Student: The target is a putative acetyltransferase from Intrasporangiaceae, possibly just one domain of it: MAHLVRPDARYHASYLAAHDELVRESADGQAARDGDGDWQQAPDPTTGFAGLSFTRESLEDPAEFRRLVAARRAEELPETPRPAGRVPCTFLWLVEGEEYLGSFALRHELTPWLLDQGGHIGYRVRPSARERGHGRTGLEQTLELAAEMGMPRVLITCREDNLASRRVIEHVGGVLEDVRGGMRRCWVELGPSPSPDGVRPRP

The starting design is a minibinder of 72 residues: MKPRVAIMENVVFLAWVDEDGEPIVAWYDKDTGELYIFYDDKIYKFSADLEELKNMTSKEFIEKYIKEIEKQ

In silico complex, binder last:
């Protein structure tokens, strides 16, 4: 069964194959900007994998891939230095057996840009694994982690014309707040709902 | 041998691979002169010189910093 793990070098070959699928699909890696989790923050994609100058070619080397994995695992720690305006982020990979299926990123807090466009969660399923419920599975497990971290609610965004993501987000309880710049902004409540006058809500 | 280096504004990422193929990753803050080392799922902080770090081998880095962490 597919499940989330923190980045792990055992998935090296499958991760690179998934990247190559995404490149062929979009000719530029646009999905990485929209939720792949390979970035620490919103959309300044000019600096290679993870903003750390790794290239597709350099990552063929297993040692280089292990360095990328270690750097990604460190990003969730508040103490890890990062450029101004960046926030801690938990990077997660959806996997099944030896196969990398996609990435899910959980930003621990919202910057102004994340509140407006990027949200807490960005994700992307590799093209060959789509339409098999993996977006839902990974998003549910990311939300479980967010709840375990004590987050009372989570913002998830998608482009207005991305019907697949809209359905996945709605399935996990996302409620549309508004649309800004073509991005649907949906909140998922994770903690106990605030009770009106001390009464707990029931369906 | 020497680290991979990536510059992200005031933060410099450095990465080594030790003789066993295990990664050693760290960040240097140019504004404060502080080195942050990711080890055993934690961050450890030291004062350091960036030009010295960029010229260290993984063996030298382990001797100077990792062994110090392990004493704690």
């Amino acid at each position: 069964m597919a499940h989330l793990v923190r980045p792990d070098a055992r998935y090296h070959a499958s991760y690179l194959a998934a990247h190559d699928e995404l490149v062929r699909e979009s000719a530029d890696g646009q999905a990485a900007r929209d939720g792949d989790g390979d970035w620490q923050q919103a959309p300044d994609p000019t600096t290679g994998f993870a903003g750390l100058s790794f290239t597709r070619e350099s990552l063929e080397d297993p040692a280089e891939f292990r360095r990328l994995v270690a750097a990604r695992r460190a990003e969730e720690l508040p103490e890890t230095p990062r450029p101004a305006g960046r926030v801690p982020c938990t990077f997660l990979w959806l996997v099944e057996g030896e196969e990398y299926l996609g990435s899910f990123a959980l930003r621990h807090e919202l910057t102004p840009w994340l509140l407006d466009q990027g949200g807490h969660i960005g994700y992307r399923v590799r093209p060959s694994a789509r339409e098999r419920g993996h977006g839902r599975t990974g998003l549910e497990q990311t939300l479980e982690l967010a709840a375990e971290m004590g987050m009372p609610r989570v913002l998830i965004t998608c482009r207005e014309d991305n019907l697949a993501s809209r359905r996945v987000i709605e399935h996990v309880g996302g409620v549309l707040e508004d649309v800004r710049g073509g991005m649907r902004r949906c909140w998922v409540e994770l903690g106990p709902s605030p009770s009106p006058d001390g009464v707990r809500p029931r369906p | 041998m020497k680290p991979r280096v990536a510059i992200m504004e005031n933060v410099v990422f450095l990465a080594w691979v030790d003789e066993d193929g295990e990664p050693i990753v760290a960040w240097y803050d140019k504004d404060t002169g502080e080195l942050y080392i990711f080890y055993d799922d934690k961050i450890y902080k030291f004062s350091a010189d960036l030009e010295e770090l960029k010229n260290m081998t993984s063996k030298e880095f382990i001797e100077k910093y990792i062994k110090e962490i392990e004493k704690q």

Where do they meet?

Tutor: The binder lays a sheet across a helical stretch of the target, from A63 to A74, and the loops on either side. Binder F13 sits against target L52, F54 and A71, while binder W27 and F38 cover target A74 and its neighbours. Binder V11, Y36 and I43 meet the target loop that runs through L77 and P81. Target R66 and R67 lie by the binder's second and third strands. All structures and changes in binding here are a computer model's predictions, not measurements.

Student: Each variant is compared with the parent, the best design up to that point. What does the binder substitution V11G do?

Tutor: It comes out far behind in the prediction. V11, on the second strand, rests against target P81 and R82, and with glycine there the binder cannot be placed reliably. Glycine removes that side chain and favors strands much less than valine does, so both packing and backbone shape may suffer.

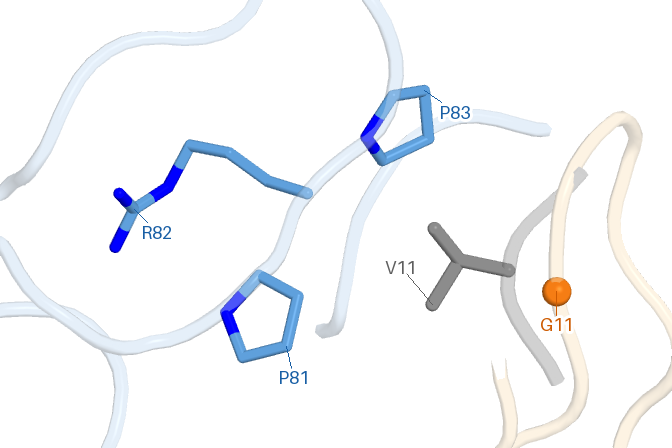
V11G beside target P81, R82 and P83, with the old side chain in gray, the new residue in orange and the target's residues in blue. These views use one predicted model apiece and draw its polar contacts as dashes; some don't hold up in repeat predictions, and the text doesn't count them.

Student: What about R4Y, on the first strand?

Tutor: That variant comes out behind. R4 forms a salt bridge with target E64, touches F54 and hydrogen-bonds to the backbone of S53, though it lies near the like charge of R67. Tyrosine bonds to the target backbone at L52 and S53 and leans on R67. Those contacts apparently do not repay the loss of E64 and F54.

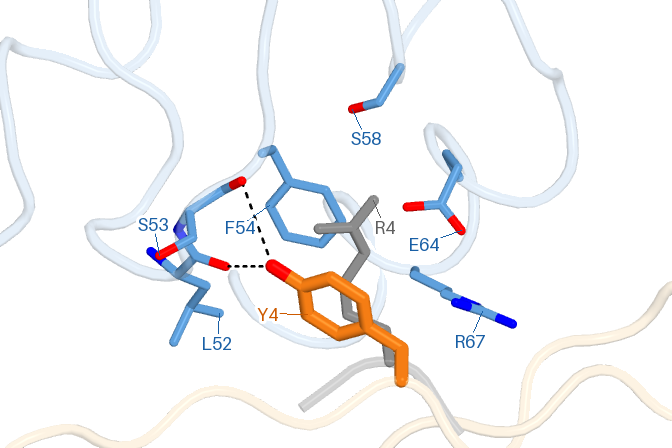
R4Y with target L52, S53, F54, E64 and R67.

Student: And F13I?

Tutor: The prediction puts it behind the parent. From the second strand, phenylalanine spans target L52, F54 and A71, whereas isoleucine reaches only G51 and L52. Binder R4, V25 and I43 also lose their respective contacts with target F54, A70 and T80, although binder E22 gains a salt bridge to target R66. The broad ring probably fills this nonpolar patch better.

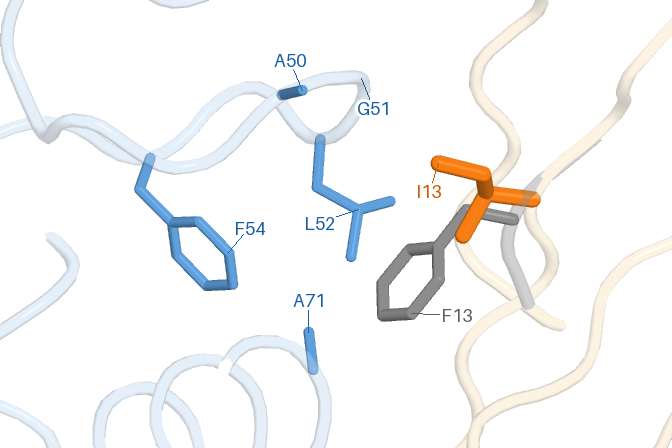
F13I among target G51, L52, F54 and A71.

Student: How does Y36L fare?

Tutor: It falls behind. Tyrosine and leucine both touch target P81 from the fourth strand, so the contacts don't explain the difference.

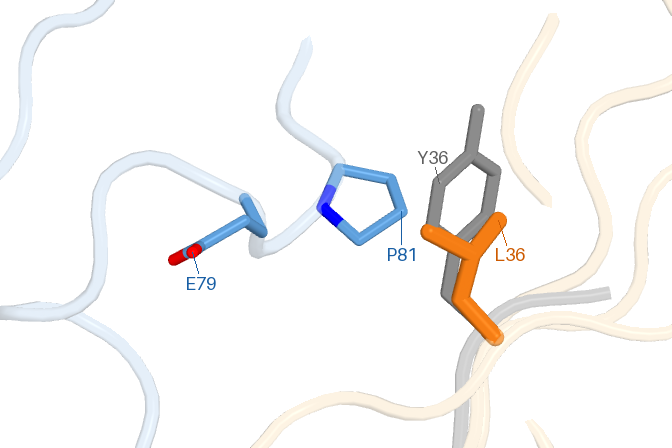
Y36L near target E79 and P81.

Student: What happens with I43W?

Tutor: It lands far behind in the prediction. I43, on the fifth strand, fits against target L77, E79 and T80, and the tryptophan variant has no dependable docked arrangement. The large ring may simply need more room than this loop offers.

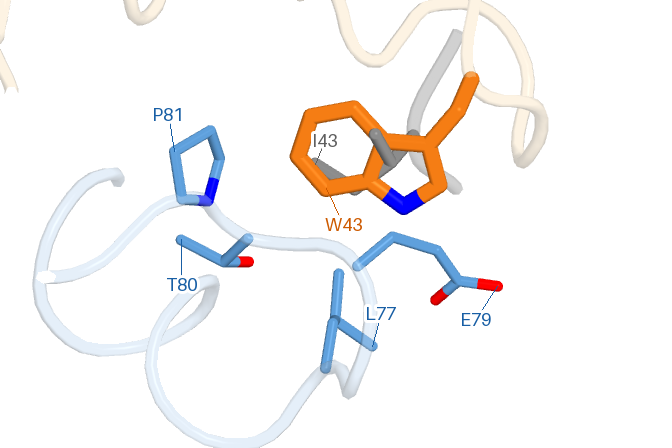
I43W with target L77, E79, T80 and P81.

Student: And the pair D41L+I43T?

Tutor: Together they come out far behind, and the binder's placement is uncertain. D41, in a binder loop, only grazes target R73 and L77. Threonine at 43 puts a smaller, more polar side chain where isoleucine meets target L77, which could be costly, but this variant cannot separate the substitutions.

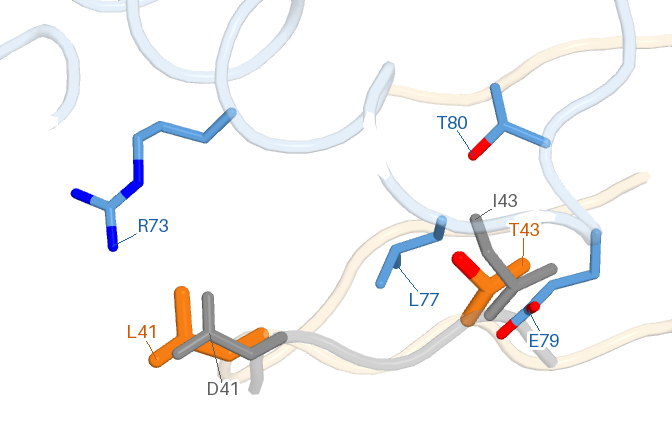
D41L+I43T with target R73, L77, E79 and T80.

Student: What does D41R do by itself?

Tutor: It comes out about level, so the parent stays. Arginine replaces a glancing contact with a positive charge close to target R73. That might be expected to repel, but a flexible side chain at the rim may have enough water around it to soften the effect.

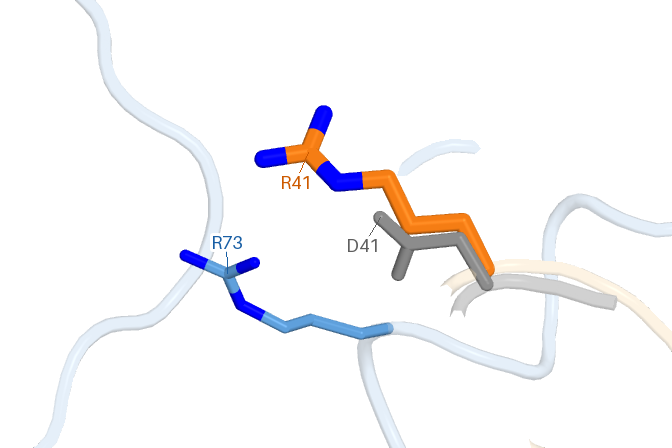
D41R next to target R73.

Student: How about N10L?

Tutor: This one ends up behind. N10 sits in a binder loop and just brushes target P83 and A84, while leucine makes no lasting contact. So little contact is lost that the cause may lie within the binder, since asparagine accommodates tight turns better than leucine.

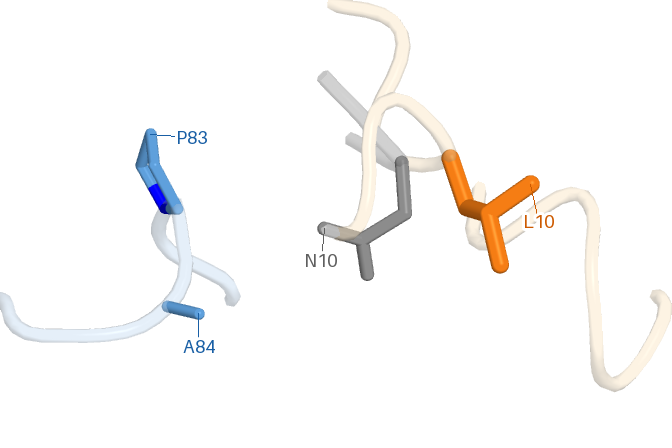
N10L near target P83 and A84.

Student: And A15S?

Tutor: It comes out ahead in the prediction and becomes the parent. Alanine on the second strand merely rests against target R67, whereas serine hydrogen-bonds to it. The hydroxyl probably helps by giving the arginine a polar partner with little added bulk.

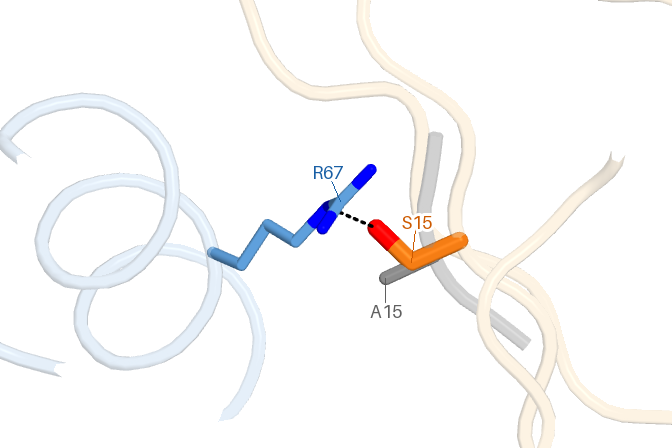
A15S beside target R67.

Student: With S15 in place, what does M8E do?

Tutor: The variant moves ahead, so the parent now carries M8E+A15S. Methionine on the first strand touches target L52 and P83. Glutamate keeps P83, meets F49, hydrogen-bonds to the backbone of A50 and G51, and forms a salt bridge with R86. Elsewhere, binder V11 gains target P83, binder E22 pairs with target R66, and binder F13 trades target A71 for R67, while binder R4 and V17 lose some packing. An acid likely suits this spot because it can answer both an arginine and backbone amides.

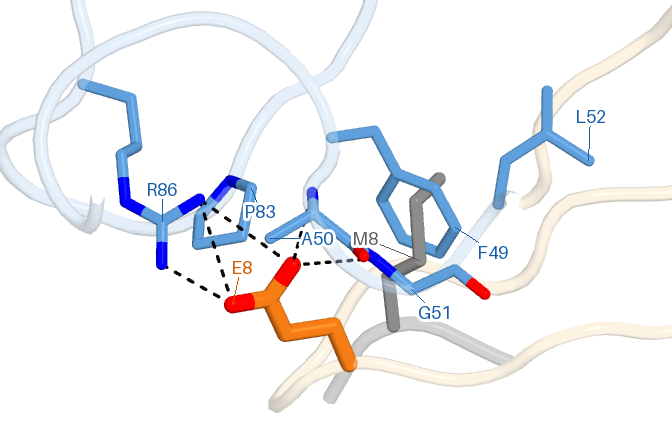
M8E among target F49, A50, G51, L52, P83 and R86.

Student: What about E9A+F38D?

Tutor: The prediction places it far behind, with no trustworthy model of the complex. In the parent, the binder's loop residue E9 touches target P83, and F38 on the fourth strand covers target A70, R73, A74 and L77. A short acid seems a poor match for that largely nonpolar surface, though E9A may contribute too.

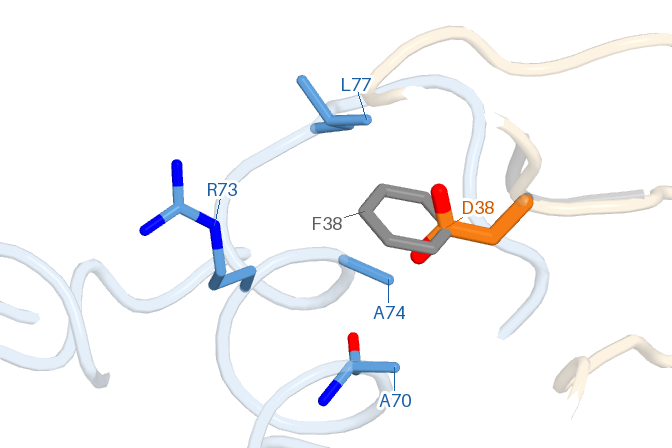
F38D with target A70, R73, A74 and L77, the variant overlaid on the parent's pose.

Student: And E8Y?

Tutor: Tyrosine comes out behind. It keeps target P83 but gives up F49, the backbone hydrogen bonds and the R86 salt bridge. Binder A6 picks up target L52, and binder E9 slips off target P83. With both methionine and tyrosine trailing glutamate, polar pairing appears to matter more here than bulk.

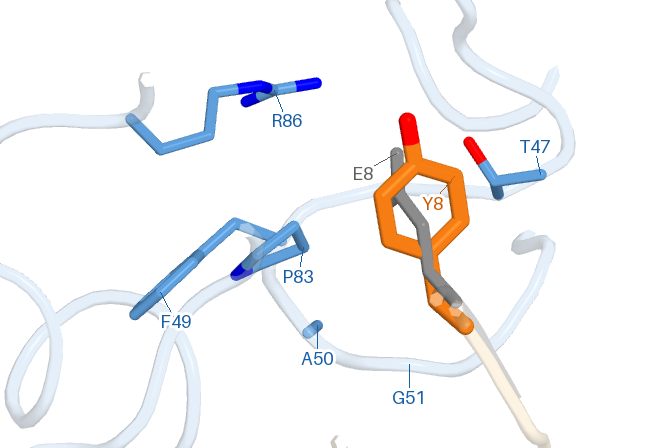
E8Y among target F49, A50, G51, P83 and R86.

Student: How does N10V compare with the parent?

Tutor: It finishes far behind. Valine makes no consistent target contact, binder E8 and E9 both lose target P83, and the bridge from E8 to target R86 disappears. Taken with N10L, this suggests that asparagine shapes the loop so its neighbours can reach the target.

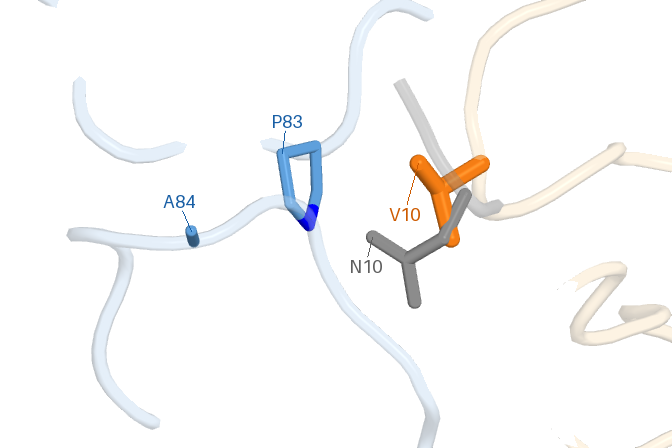
N10V near target P83 and A84.

Student: What about I43T alone?

Tutor: It comes out far behind in the prediction. Isoleucine in this parent touches target L77 and E79, and threonine keeps only E79. So I43T is harmful without D41L, at least in this background. Given the tryptophan result, the position seems to need a nonpolar side chain of moderate size.

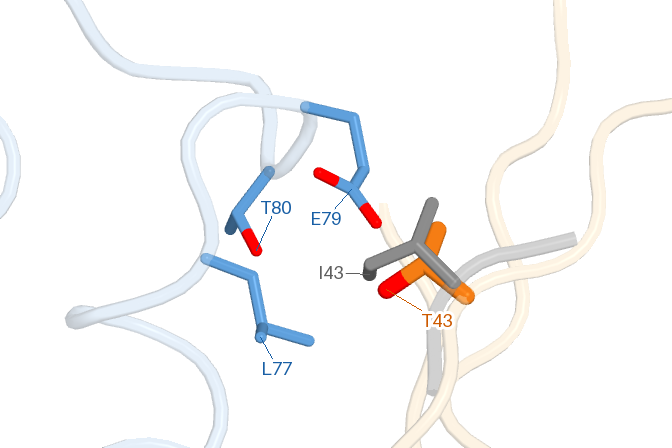
I43T with target L77, E79 and T80.

Student: And E9P?

Tutor: That drops far behind the parent. Proline loses the contact with target P83, as does binder V11. Binder E8 loses its bridge to target R86 and binder R4 its bond to target S53, although binder W27 gains target A71. Proline's constrained backbone may bend the loop and shift the adjoining strands.

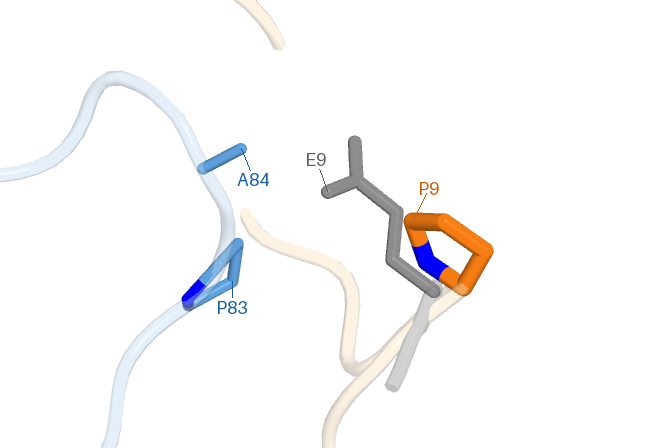
E9P near target P83 and A84.

Student: What happens with S15A+F38H?

Tutor: The pair comes out far behind. Alanine gives up the hydrogen bond to target R67, and histidine keeps target A74 and L77 but loses A70 and R73. Binder R4, F13 and V17 return to their earlier packing, and binder E22 parts from target R66. Undoing A15S plausibly costs something, as may the smaller, more polar ring, but their shares are unknown.

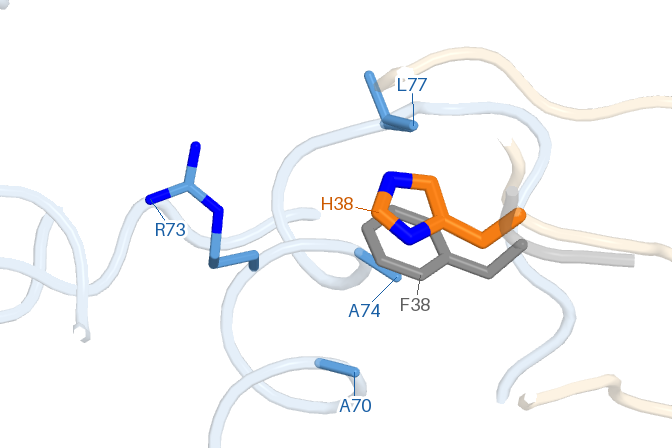
F38H with target A70, R73, A74 and L77.

Student: And E9W+F38D?

Tutor: It is far behind in the prediction, and no reliable placement emerges. The parent's contacts at stake are again target P83 and the patch around A74. Both variants containing F38D behave this way, which casts suspicion on it, but both also change binder position 9, so it is never isolated.

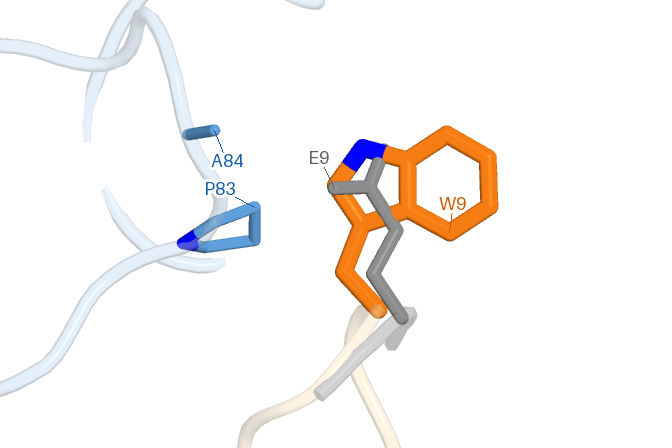
E9W near target P83 and A84, the variant overlaid on the parent's pose.

Student: What does V17T+W27Y do?

Tutor: It comes out ahead, and both substitutions are kept. On the second strand, threonine exchanges valine's contact with target A63 for a hydrogen bond to R67, and the backbone of binder W16 now bonds to that arginine too. On the third strand, tyrosine touches target A74, T80 and P81 just as tryptophan does. The added bonding is an appealing explanation, but neither substitution can be credited alone.

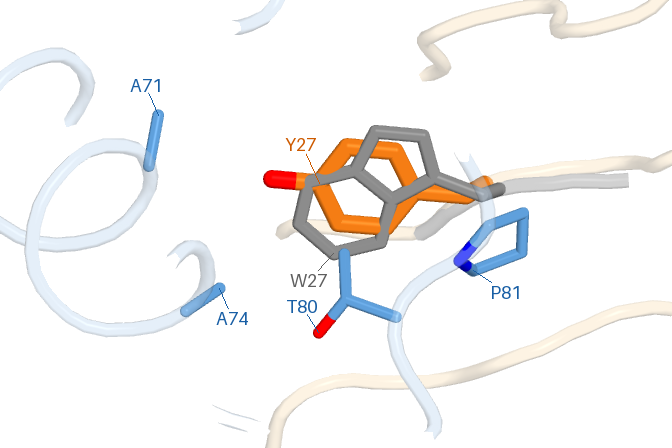
W27Y with target A71, A74, T80 and P81.

Student: Which design is best overall?

Tutor: The one carrying M8E+A15S+V17T+W27Y. It comes out far ahead of the start in the prediction, and its interface is modelled with confidence. Its sequence is: MKPRVAIEENVVFLSWTDEDGEPIVAYYDKDTGELYIFYDDKIYKFSADLEELKNMTSKEFIEKYIKEIEKQ

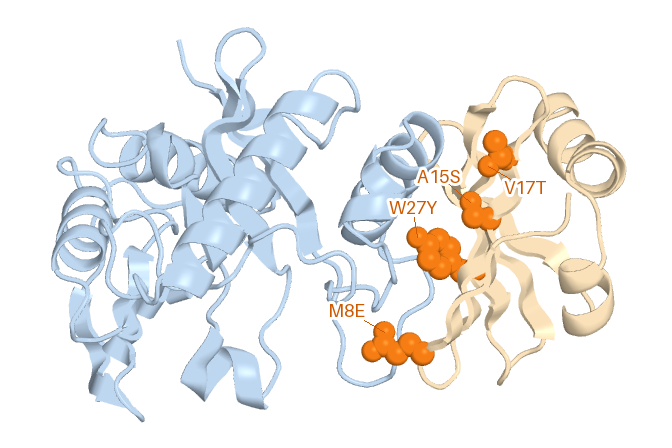
The whole final complex, with the target in pale blue, the binder in pale orange and the side chains that differ from the start as orange spheres.

Student: So what does this target want from a binder?

Tutor: The predictions favor polar partners for its arginines. In the final design, the small hydroxyl side chains of binder S15 and T17 join the W16 backbone in bonding to target R67. Binder E8, E22 and D41 pair with target R86, R66 and R73, respectively. The acid at 8 is the best supported, although its bonds to the target backbone are absent from the final model, while the charge at 41 seems to matter little. Binder R4 supplies the opposite charge for target E64.

They also favor fitted nonpolar packing: binder F13 on target L52, F38 over the A74 patch, and I43 against target L77. Around target P81, they favor valine at binder position 11 and tyrosine at 36, with an aromatic ring at 27 throughout.

What they disfavor is stripping the side chain from binder position 11, swapping the rings at 13 or 36 for isoleucine or leucine respectively, making 43 bulky or polar, and probably making 38 polar. In the binder loop near target P83, they favor keeping N10 and avoiding proline at 9, likely because that loop positions the residues around it.